User: A tryptophan sits on a loop in the middle of this site, on a phosphotyrosine protein phosphatase I domain-containing protein from Chloroflexota.

The target is: MPSVLFVCTANRFRSPLASAFFRDALRSLRADETWEVDSAGAWTIPGLPVLPEVSLIARKYGLDLARHRSKPVTEALLSNFDLILVMETGHLEALQNEFPSHSGRIYLLSQVTEGRVYSVPDLIHSAESMMEVGGNLHDLIRSGFENICALAIRLREARGGSSNPDRAG

The starting minibinder is: MKLDADAPHLSDEDRDELIDRIERKIATSDPADAPLLRYYQDQLRNGEMSVRYRRHFLRHLQRILRI

Computed backbone of the complex, before any changes:
């Protein structure tokens, strides 16, 4: 199954929304059960719910994040996903340095979706700013949906392709 | 406080000041957020971070502490 992991800092705002928006786009194509989609945080602890405002944002798009619980990025988690999409340029540098064996599968969301290098901002100072970020993130995932899927499939094939010559190994 | 997230080392004075600022943040935040904020204090006390990983952690702290 192709697989995508969305990463932000605390796994309580941007990455749960991105995961939900991408999963919703897959569901529209009846492909959601043939993909693995999840989210994690670079600097977080397990078990935290999304921020209250994030639940409201998700509901605006017909999505429910009440069961979301935060989890940290780990080596084991990264190994389970073909494509790792990070929100910030700082996340990209930090994770590539901390997890160098996975660096070839870690990409900046804005670059994959629209070919530009910028960070999806962590603007949590007001409900209005969070709604704006959430809406921009929704649009980015939807407009870049085919690019995300194509990259995840290419990376999966590269991982399986490296083992294909030895099919027994 | 003038924190330089790009400095090669975090001084003991700056580390202690950050820990104190996080403690004040806990006192004015939703109690449900205290475990995450104490996790950040633990990372400051005990973390063995690479310079680049530390830089991004410190910039995150600057954002949440508004410093």
């Amino acid at each position: 199954m192709p697989s995508v992991l969305f990463v932000c800092t605390a796994n309580r705002f941007r990455s749960p929304l991105a995961s939900a928006f991408f999963r919703d786009a897959l569901r529209s194509l009846r492909a959601d059960e043939t993909w693995e989609v999840d989210s994690a945080g670079a600097w977080t602890i397990p078990g935290l719910p999304v921020l209250p405002e994030v639940s409201l944002i998700a509901r605006k798009y017909g999505l429910d994040l009440a069961r979301h619980r935060s989890k940290p990025v780990t080596e084991a988690l990264l190994s389970n996903f073909d494509l790792i999409l990070v929100m910030e340029t700082g996340h990209l540098e930090a994770l590539q340095n901390e997890f160098p064996s996975h660096s070839g599968r870690i990409y900046l969301l804005s670059q994959v979706t629209e070919g530009r290098v910028y960070s999806v901002p962590d603007l949590i100072h007001s409900a209005e700013s969070m709604m704006e970020v959430g809406g921009n993130l929704h649009d980015l995932i939807r407009s870049g949906f085919e690019n995300i899927c194509a990259l995840a499939i290419r990376l999966r094939e590269a991982r399986g392709g490296s083992s294909n010559p030895d099919r027994a190994g | 406080m003038k924190l330089d997230a790009d400095a090669p080392h975090l001084s003991d004075e700056d580390r202690d000041e950050l820990i104190d600022r996080i403690e004040r943040k806990i006192a004015t935040s939703d109690p449900a957020d205290a475990p995450l904020l104490r996790y950040y204090q633990d990372q400051l006390r005990n973390g063995e971070m690479s310079v680049r990983y530390r830089r991004h952690f410190l910039r995150h702290l600057q954002r949440i502490l508004r410093i």

How do they meet?

Expert: Binder helices 2 and 3 gather Y39, Y40, Y53 and F57 around that tryptophan, target W43. Binder L36 rests against target T44 and L48, and salt bridges reach target R12, E88 and E93. All structures and outcomes here are computed predictions, not laboratory measurements.

User: The first step mutates the binder: P to K at position 35, E to K at 48 and H to Y at 60. What happens?

Expert: It ranks better and becomes the parent sequence. K35 lies against target I45, which proline only grazes, Y60 keeps histidine's contact with target T9, and position 48 stays off the interface. Binder R66 also gains a hydrogen bond to target H125. Fuller packing may help, but no mutation is isolated.

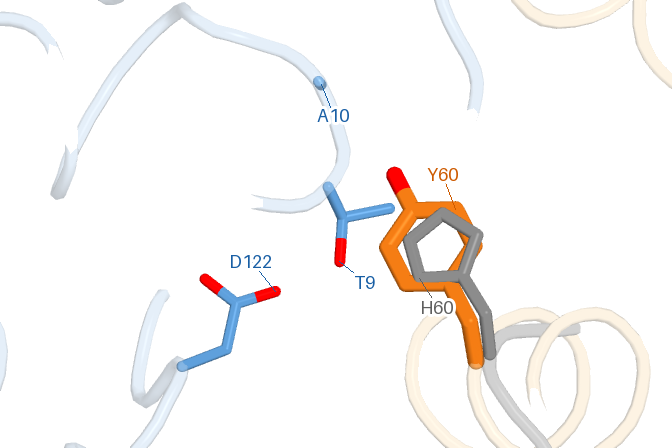
H to Y at position 60 near target T9, A10 and D122, with the old side chain gray, the new orange and the target's blue. Here and below, any dashes link polar atoms that lie close in one sampled model; the text counts only contacts that most of the models share.

User: What about L to D at position 36, R to Q at 52 and F to E at 57?

Expert: Predicted binding is far weaker, with no reliable placement of the binder. In the parent sequence, L36 covers target T44 and L48, R52 meets target N97, and F57 touches target W43. Carboxylates at 36 and 57 are probably costly to bury against largely nonpolar surfaces.

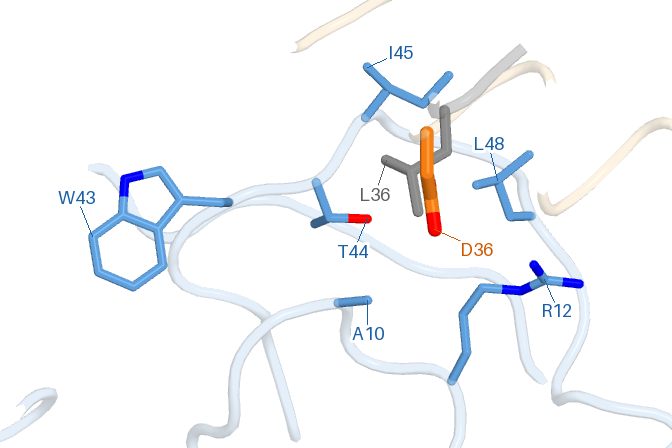
L to D at position 36, overlaid on the parent pose near target T44 and L48.

User: And A to E at position 32, K to V at 35 and Y to M at 39?

Expert: This ranks far worse, and the binder sits differently. Position 39 leaves target W43, T44 and I45 for A10, R12 and L51, position 35 trades target I45 for L51 and E53, and E32 reaches target S129 and M130. Losing the aromatic ring may unseat helix 2.

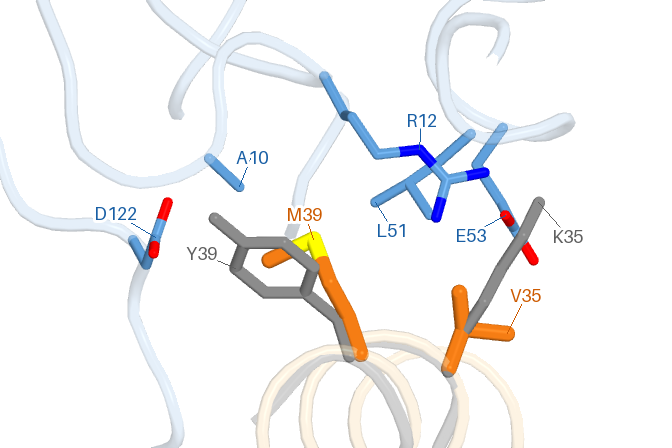
Y to M at position 39 and K to V at 35 near target R12, L51 and E53, with the old binder overlaid on the new pose.

User: How about A to N at position 32, L to I at 36 and I to V at 64?

Expert: It is far inferior by the score. N32 settles against target L48 and P49, but I36 loses target T44, and binder Y53 loses its hydrogen bond to the target A42 backbone. Position 64 has no lasting contact either way. Isoleucine branches nearer the backbone, which may alter the fit.

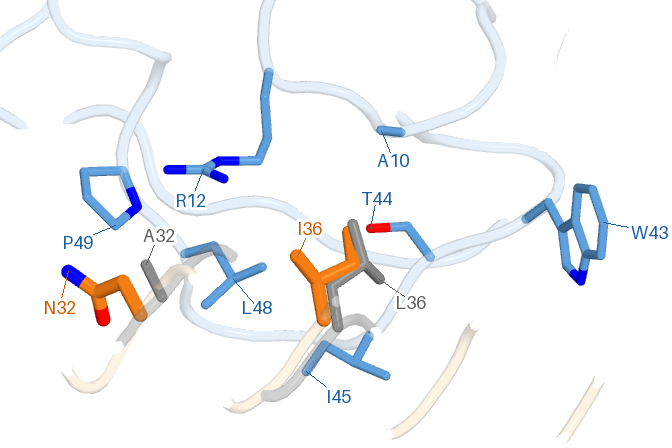
L to I at position 36 and A to N at 32 near target T44, L48 and P49.

User: What follows from L to G at position 36 and Y to S at 60?

Expert: Predicted binding is sharply reduced, and no dependable pose emerges. These mutations remove the bulk that meets target T44 and L48 on one side and T9 on the other. Glycine may also loosen the helix.

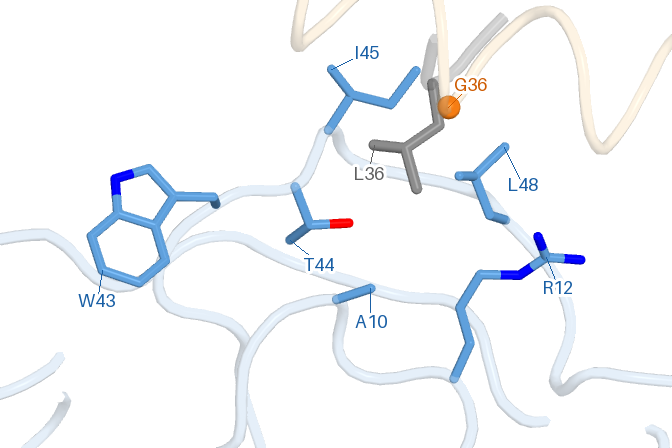
L to G at position 36, overlaid on the parent pose near target T44 and L48.

User: Take A to D at position 32, D to E at 42, R to V at 52 and H to Y at 56.

Expert: Predicted binding is improved, making this the parent sequence. Y56 keeps histidine's contacts with target W43 and G90, adds A94 and hydrogen bonds to E93. V52 touches target E93 as well as N97, D32 sits closer against target L48 and P49, and E42 remains uninvolved. Tyrosine's longer reach plausibly contributes, though the credit cannot be divided.

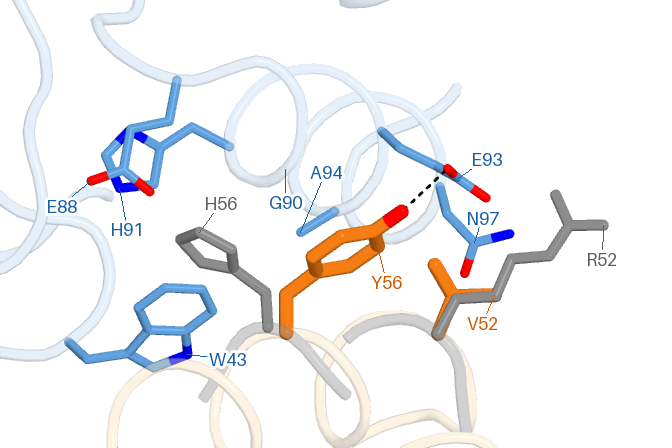
H to Y at position 56 and R to V at 52 near target W43, E93 and N97.

User: Then L to I at position 36, V to S at 52 and Y to F at 56?

Expert: That ranks worse. I36 adds target A10 and S52 hydrogen bonds to target N97, but positions 52 and 56 both let go of target E93. Phenylalanine lacks the hydroxyl for that hydrogen bond, which may be part of the cost.

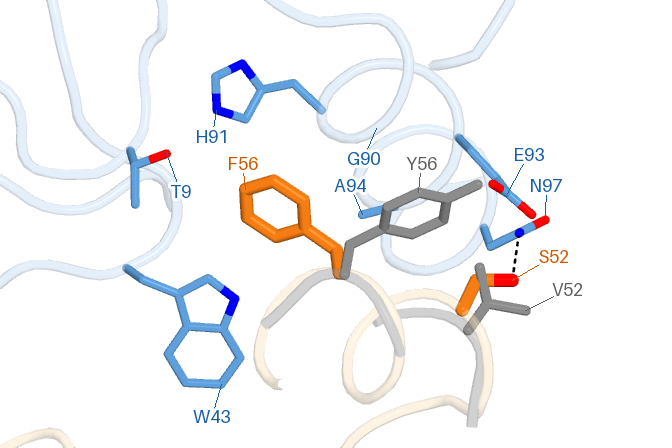
Y to F at position 56 and V to S at 52 near target W43, E93 and N97.

User: What of D to E at position 32 and F to V at 57?

Expert: The pair is predicted to destabilize the complex greatly. E32 only brushes target L48 and P49, and V57 loses target W43, probably being too short. Hydrogen bonds to target E93 and E98 disappear too.

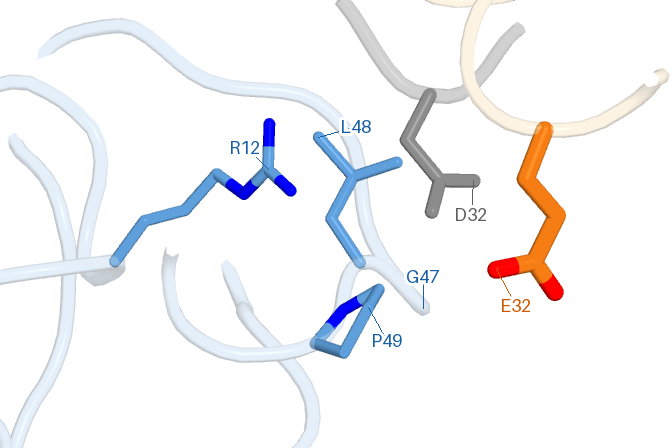
D to E at position 32 near target L48 and P49.

User: And F to L at position 57 with R to P at 63?

Expert: Predicted binding is much weaker. Leucine fails to hold target W43, while proline gives up arginine's salt bridges to target E88 and D122 and may distort helix 3.

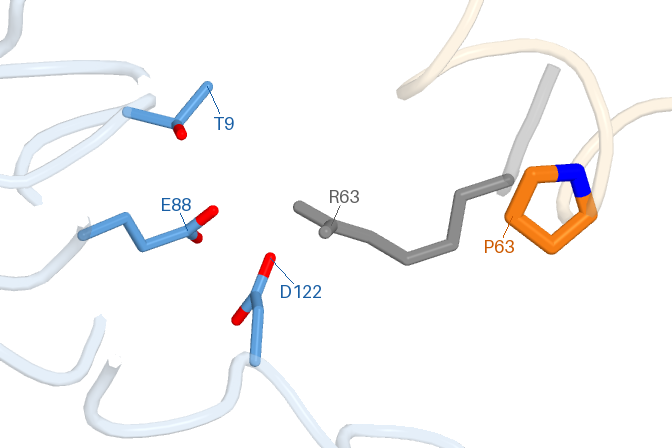
R to P at position 63 near target E88 and D122.

User: Consider D to M at position 32, D to E at 33, K to R at 35 and F to Y at 57.

Expert: It ranks far worse. M32, E33 and Y57 keep their target partners, and R35 leans on target I45, yet binder Y53 and Y56 both come off target W43. Perhaps the added hydroxyl disturbs the aromatic cluster, though any of these mutations could contribute.

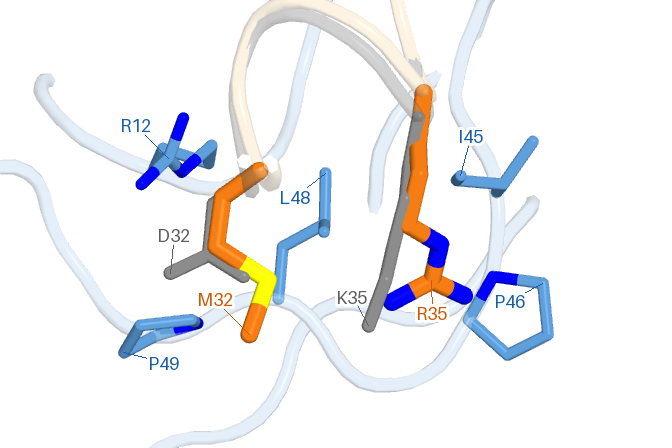
D to M at position 32 and K to R at 35 near target I45, L48 and P49.

User: How do L to W at position 36 and Y to H at 39 fare?

Expert: They are far inferior by the score, leaving the pose uncertain. Tryptophan may be too large for leucine's place beside target T44 and L48, and histidine offers target I45 less nonpolar surface than tyrosine.

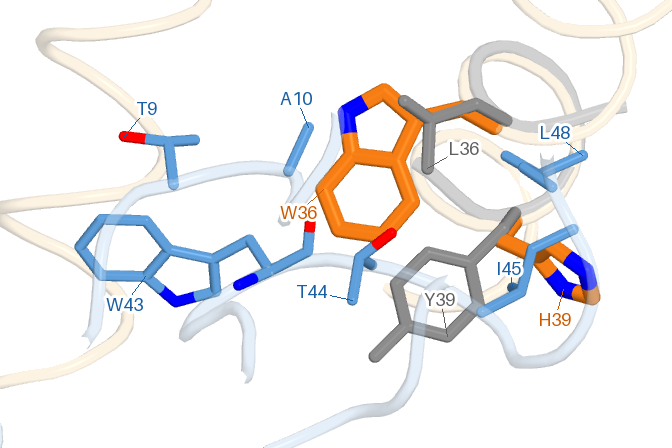
L to W at position 36 and Y to H at 39, overlaid on the parent pose near target T44, I45 and L48.

User: What about N to A at position 46 and R to K at 59?

Expert: This step ranks better and becomes the parent sequence. Neither position holds the target before or after, so contacts do not explain the gain. Alanine's preference for helices is one possibility.

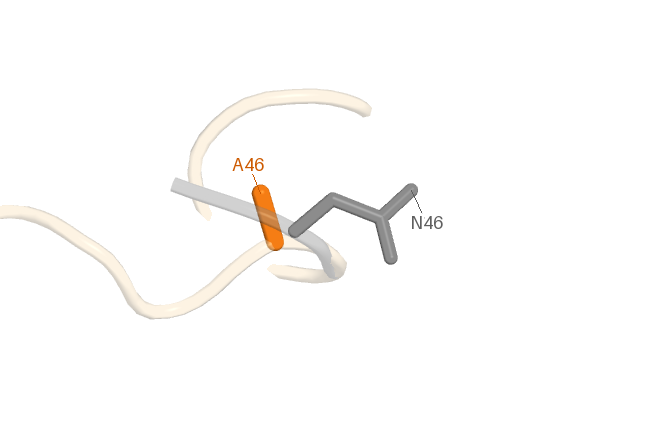
N to A at position 46, with no target residue close enough to draw.

User: And Q to F at position 43 with R to K at 55?

Expert: Predicted binding is greatly reduced. Binder F43 replaces an unengaged glutamine but merely skims target W43. K55 loses arginine's salt bridge to target E93, possibly through shorter reach, and binder V52 slips off that glutamate too.

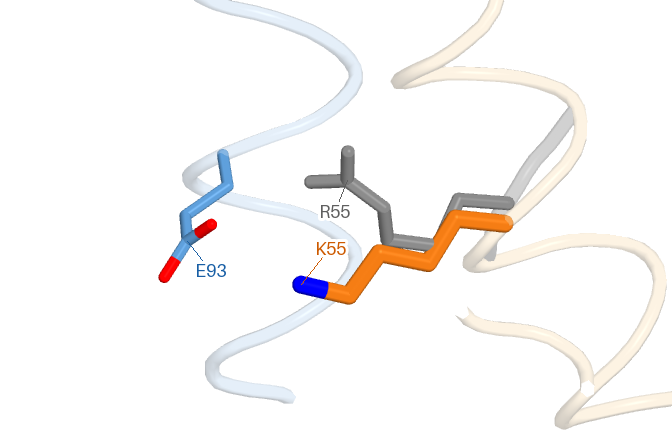
R to K at position 55 near target E93.

User: What comes of Y to K at position 39 and F to M at 57?

Expert: The design ranks far worse and has no trustworthy pose. Flexible chains replace the rings lying against target T44, I45 and W43, suggesting that this loop favors broad, rigid partners.

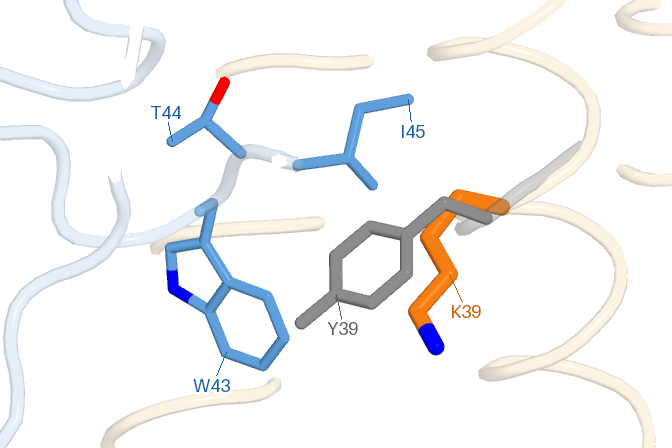
Y to K at position 39 near target W43, T44 and I45.

User: How about K to H at position 2 and A to P at 5?

Expert: Predicted binding is essentially unchanged, and the parent sequence stays. Both positions lie in a binder loop that makes no lasting target contact through either residue.

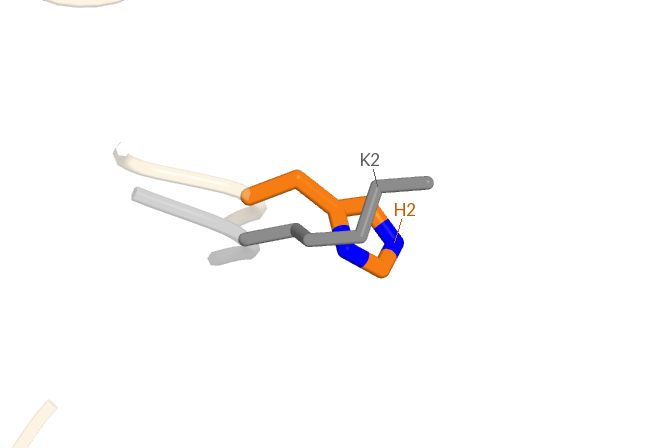
K to H at position 2, with no target residue close enough to draw.

User: And L to W at position 36, Y to W at 40, Y to L at 56 and R to K at 63?

Expert: Predicted binding is far weaker, without a credible pose. The mutations disturb L36's fit on target T44 and L48, Y40's hydrogen bond to the target W43 backbone, Y56's to target E93, and R63's salt bridge to target E88. Crowding and lost polar contacts are both plausible causes.

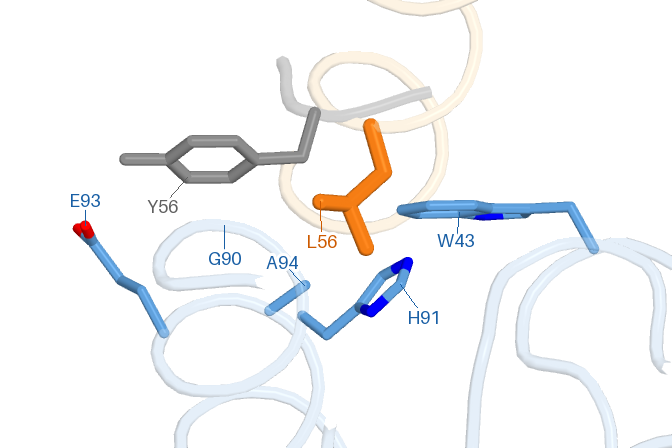
Y to L at position 56, overlaid on the parent pose near target W43, G90 and E93.

User: Which design comes out best?

Expert: The parent sequence combining the first, sixth and twelfth steps ranks far better than the start, with a confidently predicted interface.

Its sequence is: MKLDADAPHLSDEDRDELIDRIERKIATSDPDDAKLLRYYQEQLRAGKMSVVYRRYFLKYLQRILRI

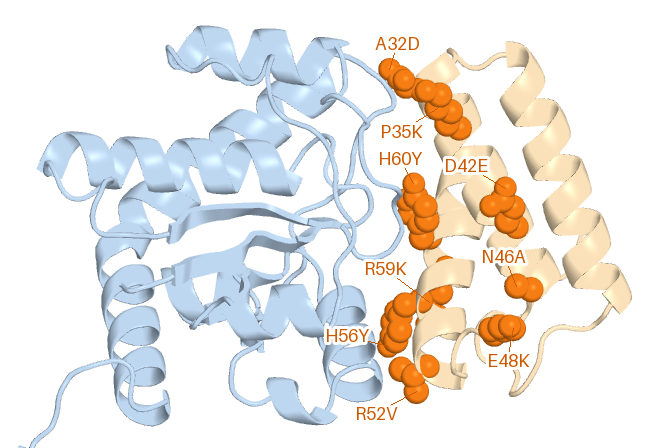
The final complex, with the target pale blue, the binder pale orange and side chains that differ from the start as orange spheres.

User: What does this target want from a binder?

Expert: The predictions favor aromatic rings around target W43: binder Y40, Y53, Y56 and F57, with the tyrosines also making hydrogen bonds. Binder L36 and Y39 cover target T44, I45 and L48, and Y60 meets target T9. Around them, binder D33, R55 and R63 pair with the opposite charges of target R12, E93 and E88.

They disfavor charged, tiny, bulky or beta-branched residues at position 36, replacing Y39 or F57, and giving up the links to target E93 and E88. Because the mutations come in groups, each of these preferences remains an inference.